# Substitutions in an antibody Fv against ribosomal protein bL21

The target is bL21, a protein of the large ribosomal subunit of Burkholderia mallei.

Target sequence: MYAVIKTGGKQYKVAVGEKLKVEQIPADIDAEITLDQVLAVGEGESIQFGTPLVSGASVKATVVSHGRHAKVTIFKMRRRKHYQKHGGHRQNYTELRIDAINA

Starting Fv: VH: QVQLVQSGAEVKKPGASVKVSCKASGYDFARSVMHWVRQAPGQGLEWMGWIIPGFAIKNYAQKVQGRVTMTADTSTSTAYMDLRSLRSDDTAVYYCARKDEDGNLDVWGQGTTVTVSS VL: DIVMTQTPLSLSVTPGQPASISCKSSQSVVDKDGKNGLYWYLQKPGQPPQLLIYEGSNRFSGVPDRFSGSGSGTDFTLKISRVEAEDVGIYYCMQDLHGTLTFGQGTKVEIK

This is the structural model for those sequences.
Amino acid sequence: MYAVIKTGGKQYKVAVGEKLKVEQIPADIDAEITLDQVLAVGEGESIQFGTPLVSGASVKATVVSHGRHAKVTIFKMRRRKHYQKHGGHRQNYTELRIDAINA
Amino acid sequence: QVQLVQSGAEVKKPGASVKVSCKASGYDFARSVMHWVRQAPGQGLEWMGWIIPGFAIKNYAQKVQGRVTMTADTSTSTAYMDLRSLRSDDTAVYYCARKDEDGNLDVWGQGTTVTVSS
Amino acid sequence: DIVMTQTPLSLSVTPGQPASISCKSSQSVVDKDGKNGLYWYLQKPGQPPQLLIYEGSNRFSGVPDRFSGSGSGTDFTLKISRVEAEDVGIYYCMQDLHGTLTFGQGTKVEIK
């Protein structure tokens, strides 16, 4: 059984036991959370689509960690004798563990 | 300056529902935690839950789990708390309160009185 | 749930005298960074609660220096060095270790 959820303007396909990285949220580690913007729920070959949300569906999760993604390296191109240094953007994330899908 | 302005007083009968609004201004509503806290007449403060408006991520107090829904409309910077199957012991002043960037609940709404009587 | 227990529940103070309020939690409110998830609020008559002390001991902006918080772990104290008429109201301790808030019962402070 899986759900397609929307949070922070992005969509995610999730199943119980999976870990999910989302844009950082101001929730403490070990906080229990509910995500109720459920766009679809699938089980086997059956799919229930919402209009736009699946009524009464929700996903329970726990905040596992906060972190930063690996630095994305941006090199300045030619006209220099050496690669200029890393000008990177780091994205902060929150890692969630999916505990339950209620449909 | 940060402000939270709540909807007006409500009188309800047992079994009805109430939806309290909290209009926010002066801060990043979408990314800040909004808490709901109630206070029965002559009683202490009781936490009901929180929402992160832009993410629609929520955590409800166990006592009201199953009867409460917290929502938000980021286009109007308004949070809502919907409490269903009202009982007389739901009579209280309902507050919204926001967390600042340091995690402090520093700004509270003025409160909304909900009276549940037969 | 973390239970917060305040003592006393009521306090009658002569103006200019000190006041002290105890708050005990059923378990430690220290987070992973060593910060106390403990807060003190004053609710004046007819008003919402206002923040006085954050993280156990830090005065919030605009709070007079006659208010001080102390303690760590499970035992916390709010002190008012000289009670003034404007300090009348109900004082609450609150824990916010993981965002699931619980409050003490409140301590009503009156001027006698």
């Amino acid at each position: 059984m899986y759900a397609v959820i929307k949070t922070g303007g992005k969509q995610y396909k999730v199943a119980v036991g999976e870990k999910l990285k989302v844009e950082q949220i101001p929730a403490d580690i070990d906080a229990e959370i509910t995500l109720d913007q459920v766009l679809a729920v699938g089980e086997g070959e059956s799919i229930q689509f919402g209009t736009p949300l699946v009524s009464g569906a929700s996903v329970k999760a726990t905040v596992v960690s906060h972190g930063r993604h690996a630095k994305v390296t941006i090199f300045k191109m030619r006209r220099r004798k050496h690669y200029q240094k890393h000008g990177g953007h780091r994205q902060n994330y929150t890692e969630l563990r999916i505990d339950a899908i209620n449909a | 300056q940060v402000q939270l302005v709540q909807s007006g007083a409500e009188v309800k009968k047992p079994g009805a529902s109430v939806k309290v609004s909290c209009k926010a201004s002066g801060y990043d509503f979408a990314r800040s935690v909004m808490h709901w806290v109630r206070q029965a007449p002559g009683q202490g403060l009781e936490w009901m839950g929180w929402i992160i408006p832009g993410f629609a991520i929520k955590n409800y107090a166990q006592k009201v789990q199953g009867r409460v829904t917290m929502t938000a409309d980021t286009s109007t910077s308004t949070a809502y708390m919907d409490l269903r199957s009202l009982r007389s012991d739901d009579t209280a002043v309902y507050y919204c309160a926001r967390k600042d960037e340091d995690g402090n609940l520093d700004v509270w709404g003025q409160g909304t009185t909900v009276t549940v009587s037969s | 749930d973390i239970v917060m227990t305040q003592t006393p529940l009521s306090l009658s103070v002569t103006p200019g005298q000190p006041a002290s309020i105890s708050c005990k939690s059923s378990q430690s409110v220290v987070d992973k960074d060593g910060k106390n998830g403990l807060y003190w609020y004053l609710q004046k008559p007819g008003q919402p609660p206002q923040l006085l002390i954050y993280e156990g001991s830090n005065r919030f902006s605009g709070v007079p220096d006659r208010f001080s918080g102390s303690g760590s772990g499970t035992d916390f104290t709010l002190k008012i060095s000289r009670v003034e008429a404007e300090d009348v109201g109900i004082y609450y301790c609150m824990q916010d270790l993981h965002g699931t808030l619980t409050f003490g019962q409140g301590t009503k402070v009156e001027i006698k």

The site spans strands and loops from target E23 to Q37, together with T7 and G8. It mixes nonpolar residues (I25, P26, I33, L35) with acidic ones (E23, D28, D30, E32, D36). Numbering is sequential along each chain, and antibody residues are marked heavy or light.

Every structure and every effect on binding here is computed, not measured. Each design is compared with its parent, the best design so far.

## Design 1: heavy N59K, light D96N

The substitutions are N to K at heavy position 59 and D to N at light position 96. Heavy N59 hydrogen-bonds to the backbone of target E32, while light D96 sits near the like-charged target D28.

The thing to know about this pair is that it leaves predicted binding about the same, so the parent stays. The lysine keeps the backbone bond, the charge clash disappears, and light G99 gains a hydrogen bond to target D28, all without evident benefit.

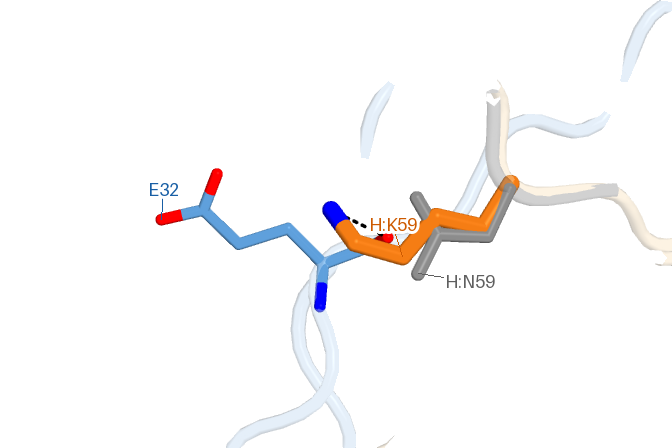
Heavy N59K beside target E32, with the old side chain gray, the new one orange and the target blue. Dashes in these pictures mark polar contacts in a single prediction; the text goes by what most predictions agree on, which may be fewer bonds.

## Design 2: heavy W50I, heavy F55H

The heavy chain takes W to I at position 50 and F to H at position 55. The tryptophan rests on target I33. The phenylalanine lies against target G8, E23 and I25, and its backbone bonds to T7.

These substitutions make for a far worse predicted binder and are dropped. No reliable bound structure emerges. Lost nonpolar surface is a plausible cause, at either position.

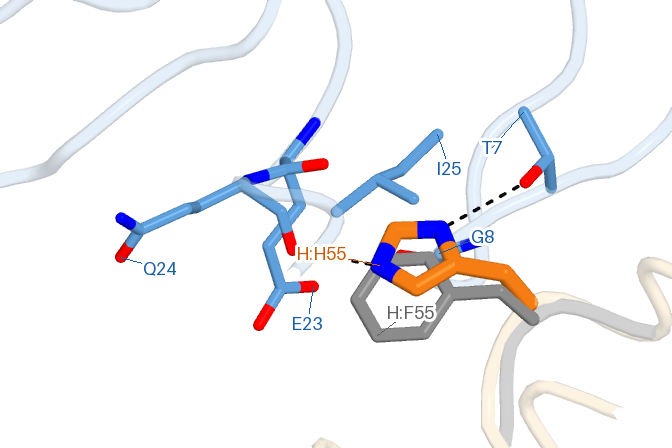
Heavy F55H with target T7, G8, E23 and I25.

## Design 3: heavy A30S, light H98N

Next come A to S at heavy position 30 and H to N at light position 98. The alanine has no lasting target contact, and the histidine hydrogen-bonds to the backbone of target I29.

Predicted affinity comes out about even, and the parent stays. Light N98 only grazes target D28 and A31, but a new bond from the light G99 backbone to target D28 may compensate.

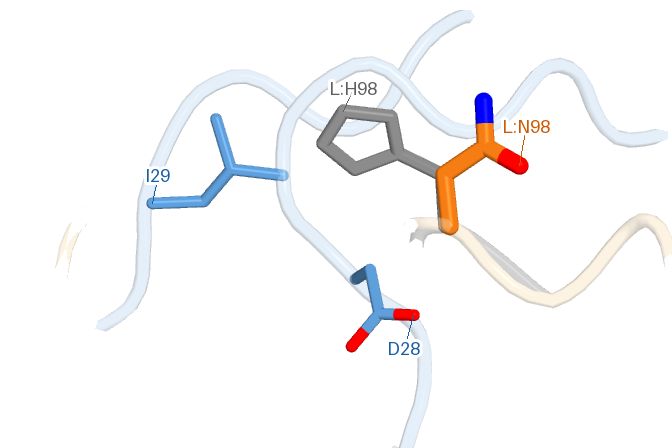
Light H98N with target D28 and I29.

## Design 4: heavy I52M, light H98Y

Here I to M at heavy position 52 joins H to Y at light position 98. The isoleucine sits against target I25 and P26, and the histidine bonds to the target I29 backbone.

Modelled engagement of the target falls sharply, and the parent stays. The complex is too uncertain to read, though either new side chain might fit poorly.

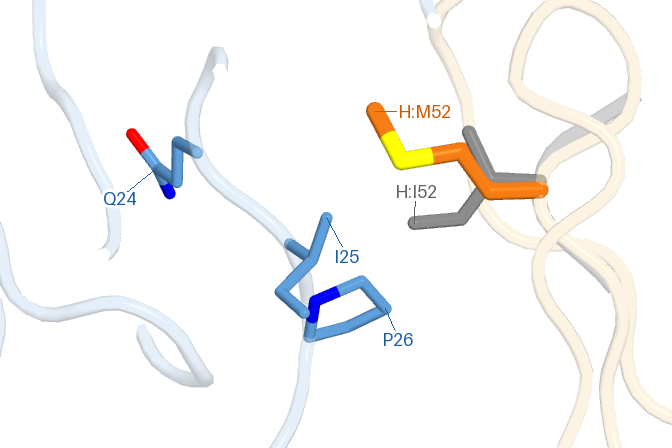
Heavy I52M with target Q24, I25 and P26, the old binder overlaid on the new pose.

## Design 5: heavy R31Y, heavy A56Q

The heavy chain takes R to Y at position 31 and A to Q at position 56. The arginine forms a salt bridge with target E23, and the alanine touches target Q37.

This variant is predicted to perform worse than the parent and is dropped. The glutamine still meets target Q37, while the tyrosine contacts target H86 and G87. Losing the E23 bridge probably outweighs a new one between light K32 and target D30.

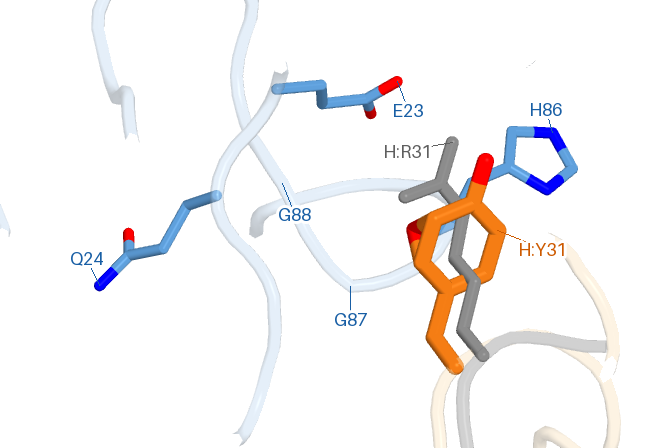
Heavy R31Y with target E23, H86 and G87.

## Design 6: heavy V33I, light H98K

The substitutions are V to I at heavy position 33 and H to K at light position 98. The valine rests on target P26, and the histidine bonds to the target I29 backbone.

When they enter the parent, predicted binding improves, and both carry forward. Heavy I33 still covers target P26, and light K98 lies against target D30. Fuller packing, positive charge beside an acid, or both may be responsible.

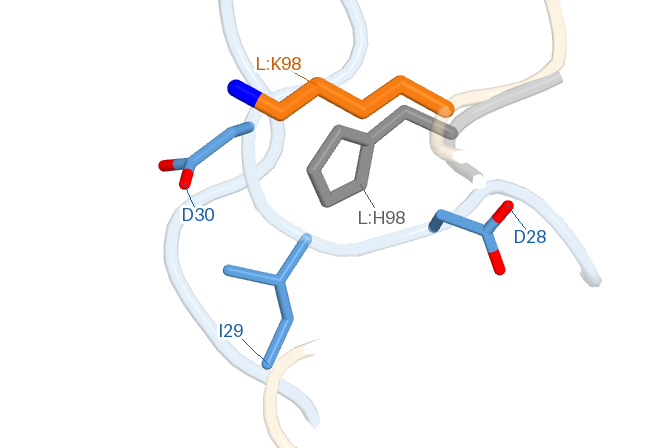
Light H98K with target D28, I29 and D30.

## Design 7: heavy I33T, light K98N

Now I to T at heavy position 33 and K to N at light position 98 replace the residues touching target P26 and D30, respectively.

The thing to know is that this probably weakens the predicted interaction, so the parent stays. Both new side chains only brush the target, and heavy N59 loses its bond to target E32. Shorter side chains may fill these positions less well.

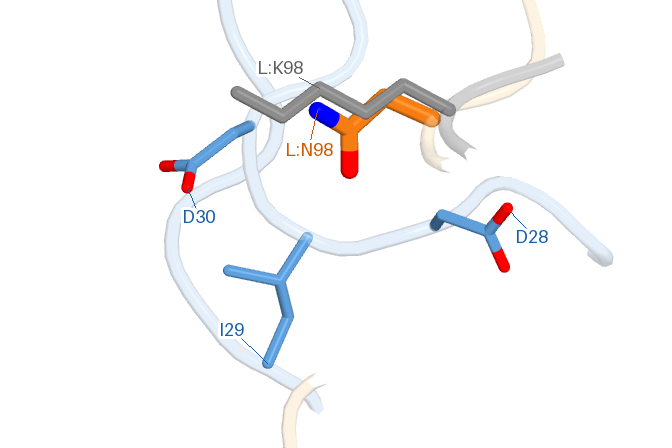
Light K98N with target D28, I29 and D30.

## Design 8: heavy K58R, light L97S

This design pairs K to R at heavy position 58 with L to S at light position 97. The lysine makes a salt bridge with target D36 and a backbone-to-backbone bond with target T34. The leucine grazes target D28.

The pair makes for a much worse predicted binder and is dropped. With no trustworthy placement of the Fv, the cause is unclear, although arginine does preserve the charge.

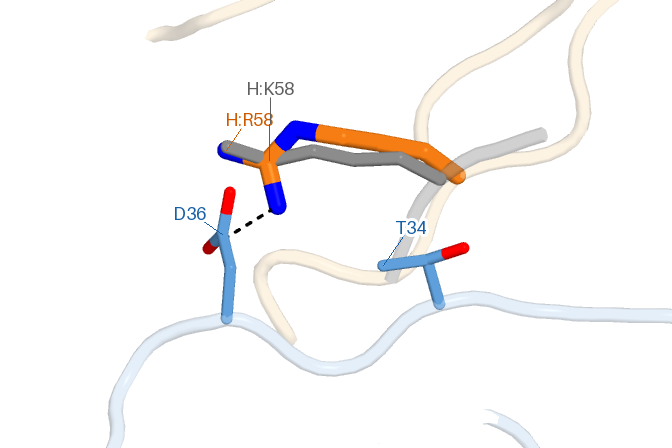
Heavy K58R with target T34 and D36.

## Design 9: heavy G54L, light K98N

Here G to L at heavy position 54 accompanies K to N at light position 98. The glycine skims target G8, and the lysine lies against target D30.

Computed affinity comes out far behind, and the parent stays. The leucine adds no firm contact, and the asparagine only skims target D28 to A31. Beyond the loss of the lysine, the heavy loop may need glycine's backbone freedom.

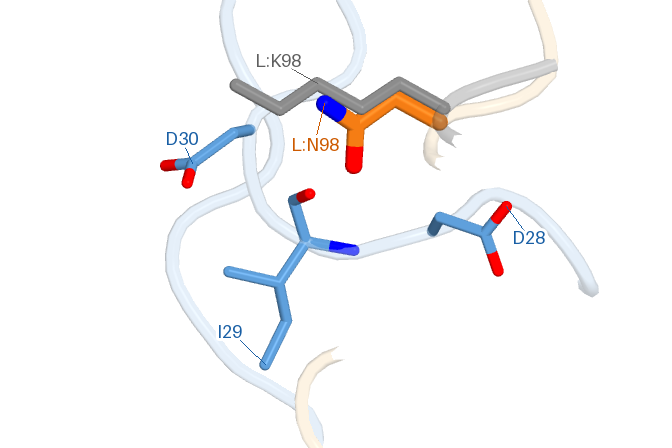
Light K98N beside target D28, I29 and D30.

## Design 10: heavy R31W, heavy N59K

The heavy chain takes R to W at position 31 and N to K at position 59. The arginine pairs with target E23, and the asparagine bonds to the target E32 backbone.

Predicted engagement wanes greatly, and the parent stays. Tryptophan touches target E23 and H86, salt bridges form from heavy K59 to target E32 and heavy D28 to target K85, and light K98 leaves target D30. Since heavy K59 is tolerated in design 1, suspicion falls on losing the arginine.

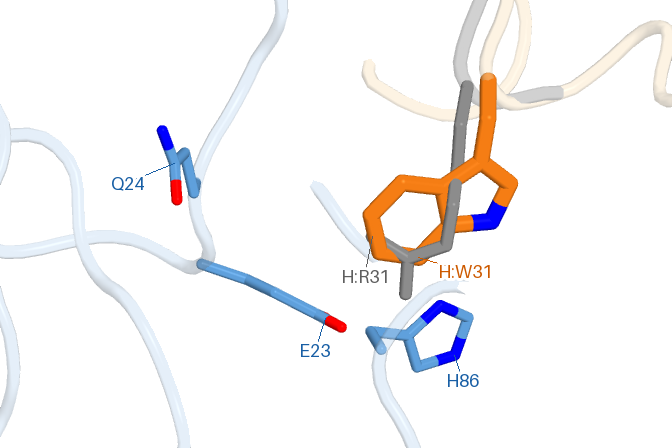
Heavy R31W with target E23, Q24 and H86.

## Design 11: light L97G, light K98N

The light chain takes L to G at position 97 and K to N at position 98. The leucine grazes target D28, and the lysine rests on target D30.

The variant performs worse than the parent in prediction and is dropped. Both new residues make only faint contact. Heavy E101 reaches target R79 and K81, but heavy K99 approaches the like-charged target R78. That repulsion and the looser contact with target D30 may explain the decline.

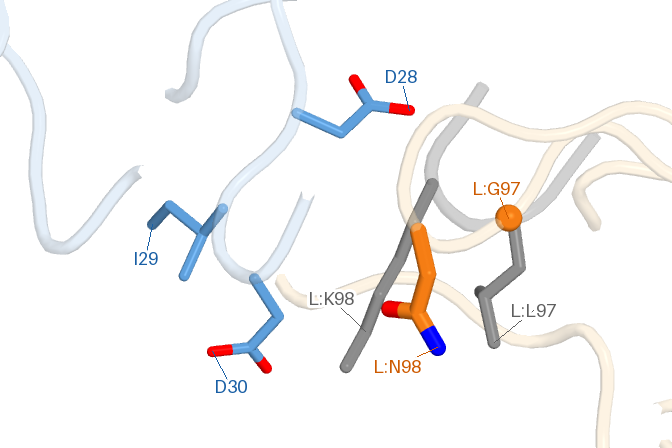
Light L97G and K98N with target D28, I29 and D30, the old binder overlaid on the new pose.

## Design 12: light L97S, light T100P

The light chain takes L to S at position 97 and T to P at position 100. The leucine brushes target D28, while the threonine has no stable contact.

When these enter the parent, expected binding weakens, so neither is kept. Neither new residue holds the target, and light K98 loses target D30, which suggests an altered loop shape.

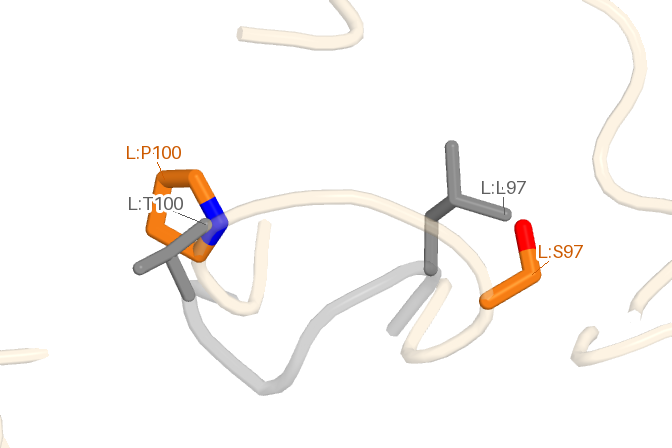
Light L97S and T100P, with no target residue near enough to draw.

## Design 13: heavy K99R, light G99N

The substitutions are K to R at heavy position 99 and G to N at light position 99. Both old residues just reach target D28.

The thing to know about this pair is that it strengthens the predicted interaction, giving a new parent. Light N99 nestles against target A27 and D28, hydrogen-bonding to the aspartate's backbone and side chain. Heavy R99 has no lasting contact, so the asparagine looks the likelier contributor, though it is not tested alone.

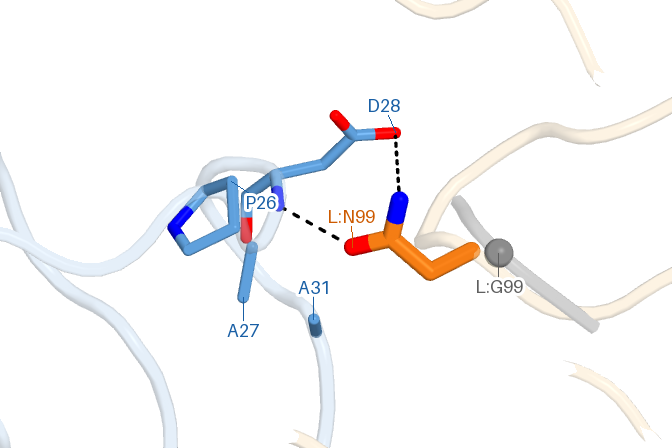
Light G99N with target P26, A27, D28 and A31.

## Design 14: heavy D100N, light D31K

Next come D to N at heavy position 100 and D to K at light position 31. Neither aspartate consistently touches the target.

Together they make for a slightly better predicted binder, and both carry forward. Light K31 grazes target D28, heavy N100 stays clear, and light N99 loses some contact. The gain may come from reduced negative charge facing an acidic site.

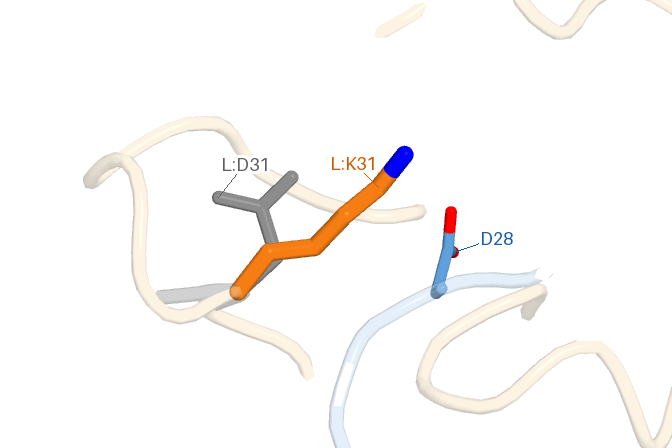
Light D31K with target D28.

## Design 15: heavy I33V, light K98G

Here I to V at heavy position 33 and K to G at light position 98 replace the residues resting on target P26 and D30.

Predicted affinity comes out far behind, and the parent stays. No dependable complex emerges. Because valine supports an interface in the starting design, the glycine is the stronger suspect.

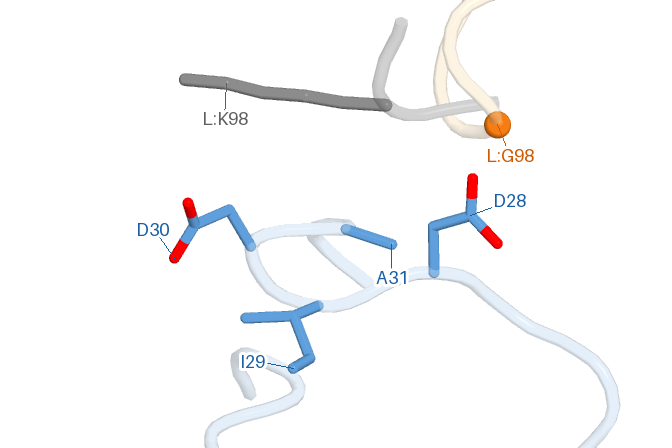
Light K98G with target D28 to A31.

## Design 16: heavy I33A, light N99G

This design pairs I to A at heavy position 33 with N to G at light position 99. The isoleucine covers target P26, and the asparagine hydrogen-bonds to target D28.

Modelled engagement drops steeply, and the parent stays. Both replacements scarcely reach their partners, so lost packing and lost hydrogen bonds may each contribute.

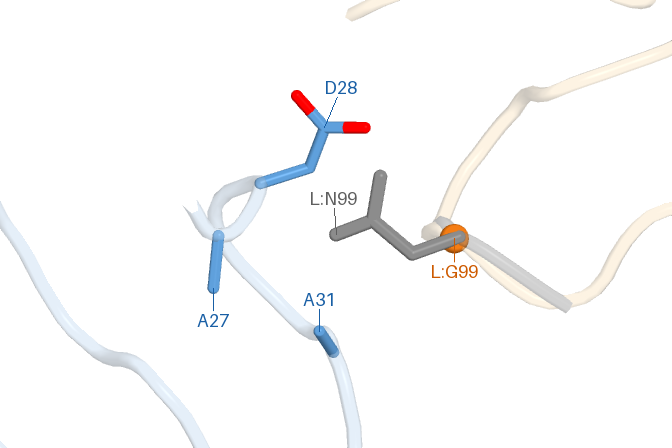
Light N99G with target A27, D28 and A31.

## Design 17: heavy I52Y, heavy I57S

The heavy chain takes I to Y at position 52 and I to S at position 57. The first isoleucine touches target I25 and P26, the second target I25, I33 and L35.

This variant is predicted to perform far worse than the parent and is dropped. Tyrosine keeps the packing and bonds to the target Q24 backbone, but serine hardly reaches the nonpolar patch, and heavy A56 and K58 lose packing. Uncovering that patch is a likely cost.

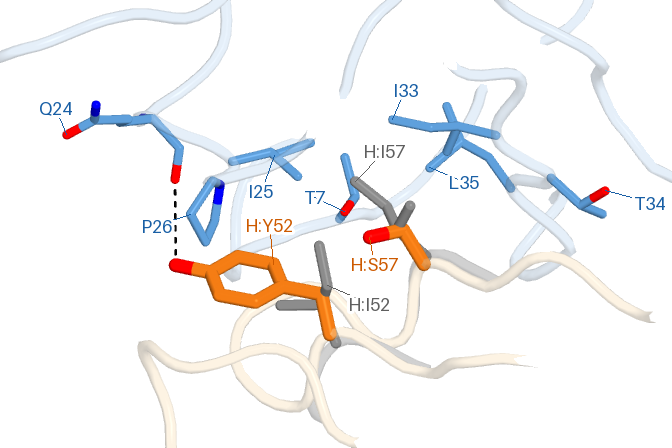
Heavy I52Y and I57S with target Q24, I25, P26, I33 and L35.

## The resulting Fv

Design 14 is the best overall, with far better predicted binding than the start. It carries heavy V33I, K99R and D100N, and light D31K, H98K and G99N.

Final Fv: VH: QVQLVQSGAEVKKPGASVKVSCKASGYDFARSIMHWVRQAPGQGLEWMGWIIPGFAIKNYAQKVQGRVTMTADTSTSTAYMDLRSLRSDDTAVYYCARRNEDGNLDVWGQGTTVTVSS VL: DIVMTQTPLSLSVTPGQPASISCKSSQSVVKKDGKNGLYWYLQKPGQPPQLLIYEGSNRFSGVPDRFSGSGSGTDFTLKISRVEAEDVGIYYCMQDLKNTLTFGQGTKVEIK

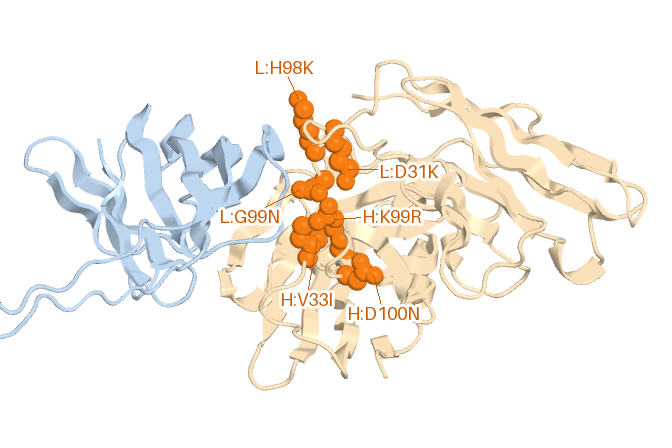
The whole final complex, target pale blue and binder pale orange, with side chains that differ from the start as orange spheres.

## What this target wants

The predictions favor a nonpolar center: heavy I33, W50, I52, F55 and I57 covering target I25, P26, I33 and L35. Around it they favor positive side chains, with heavy R31 at target E23, heavy K58 at target D36, and light K32 and K98 at target D30. Asparagine suits light position 99, where it hydrogen-bonds to target D28.

They disfavor small or polar residues in the center, aromatics at heavy position 31, and shortening light K98. Heavy G54 and light L97 also look worth keeping despite their faint contacts. Because every design changes two residues, these single-position preferences remain inferences.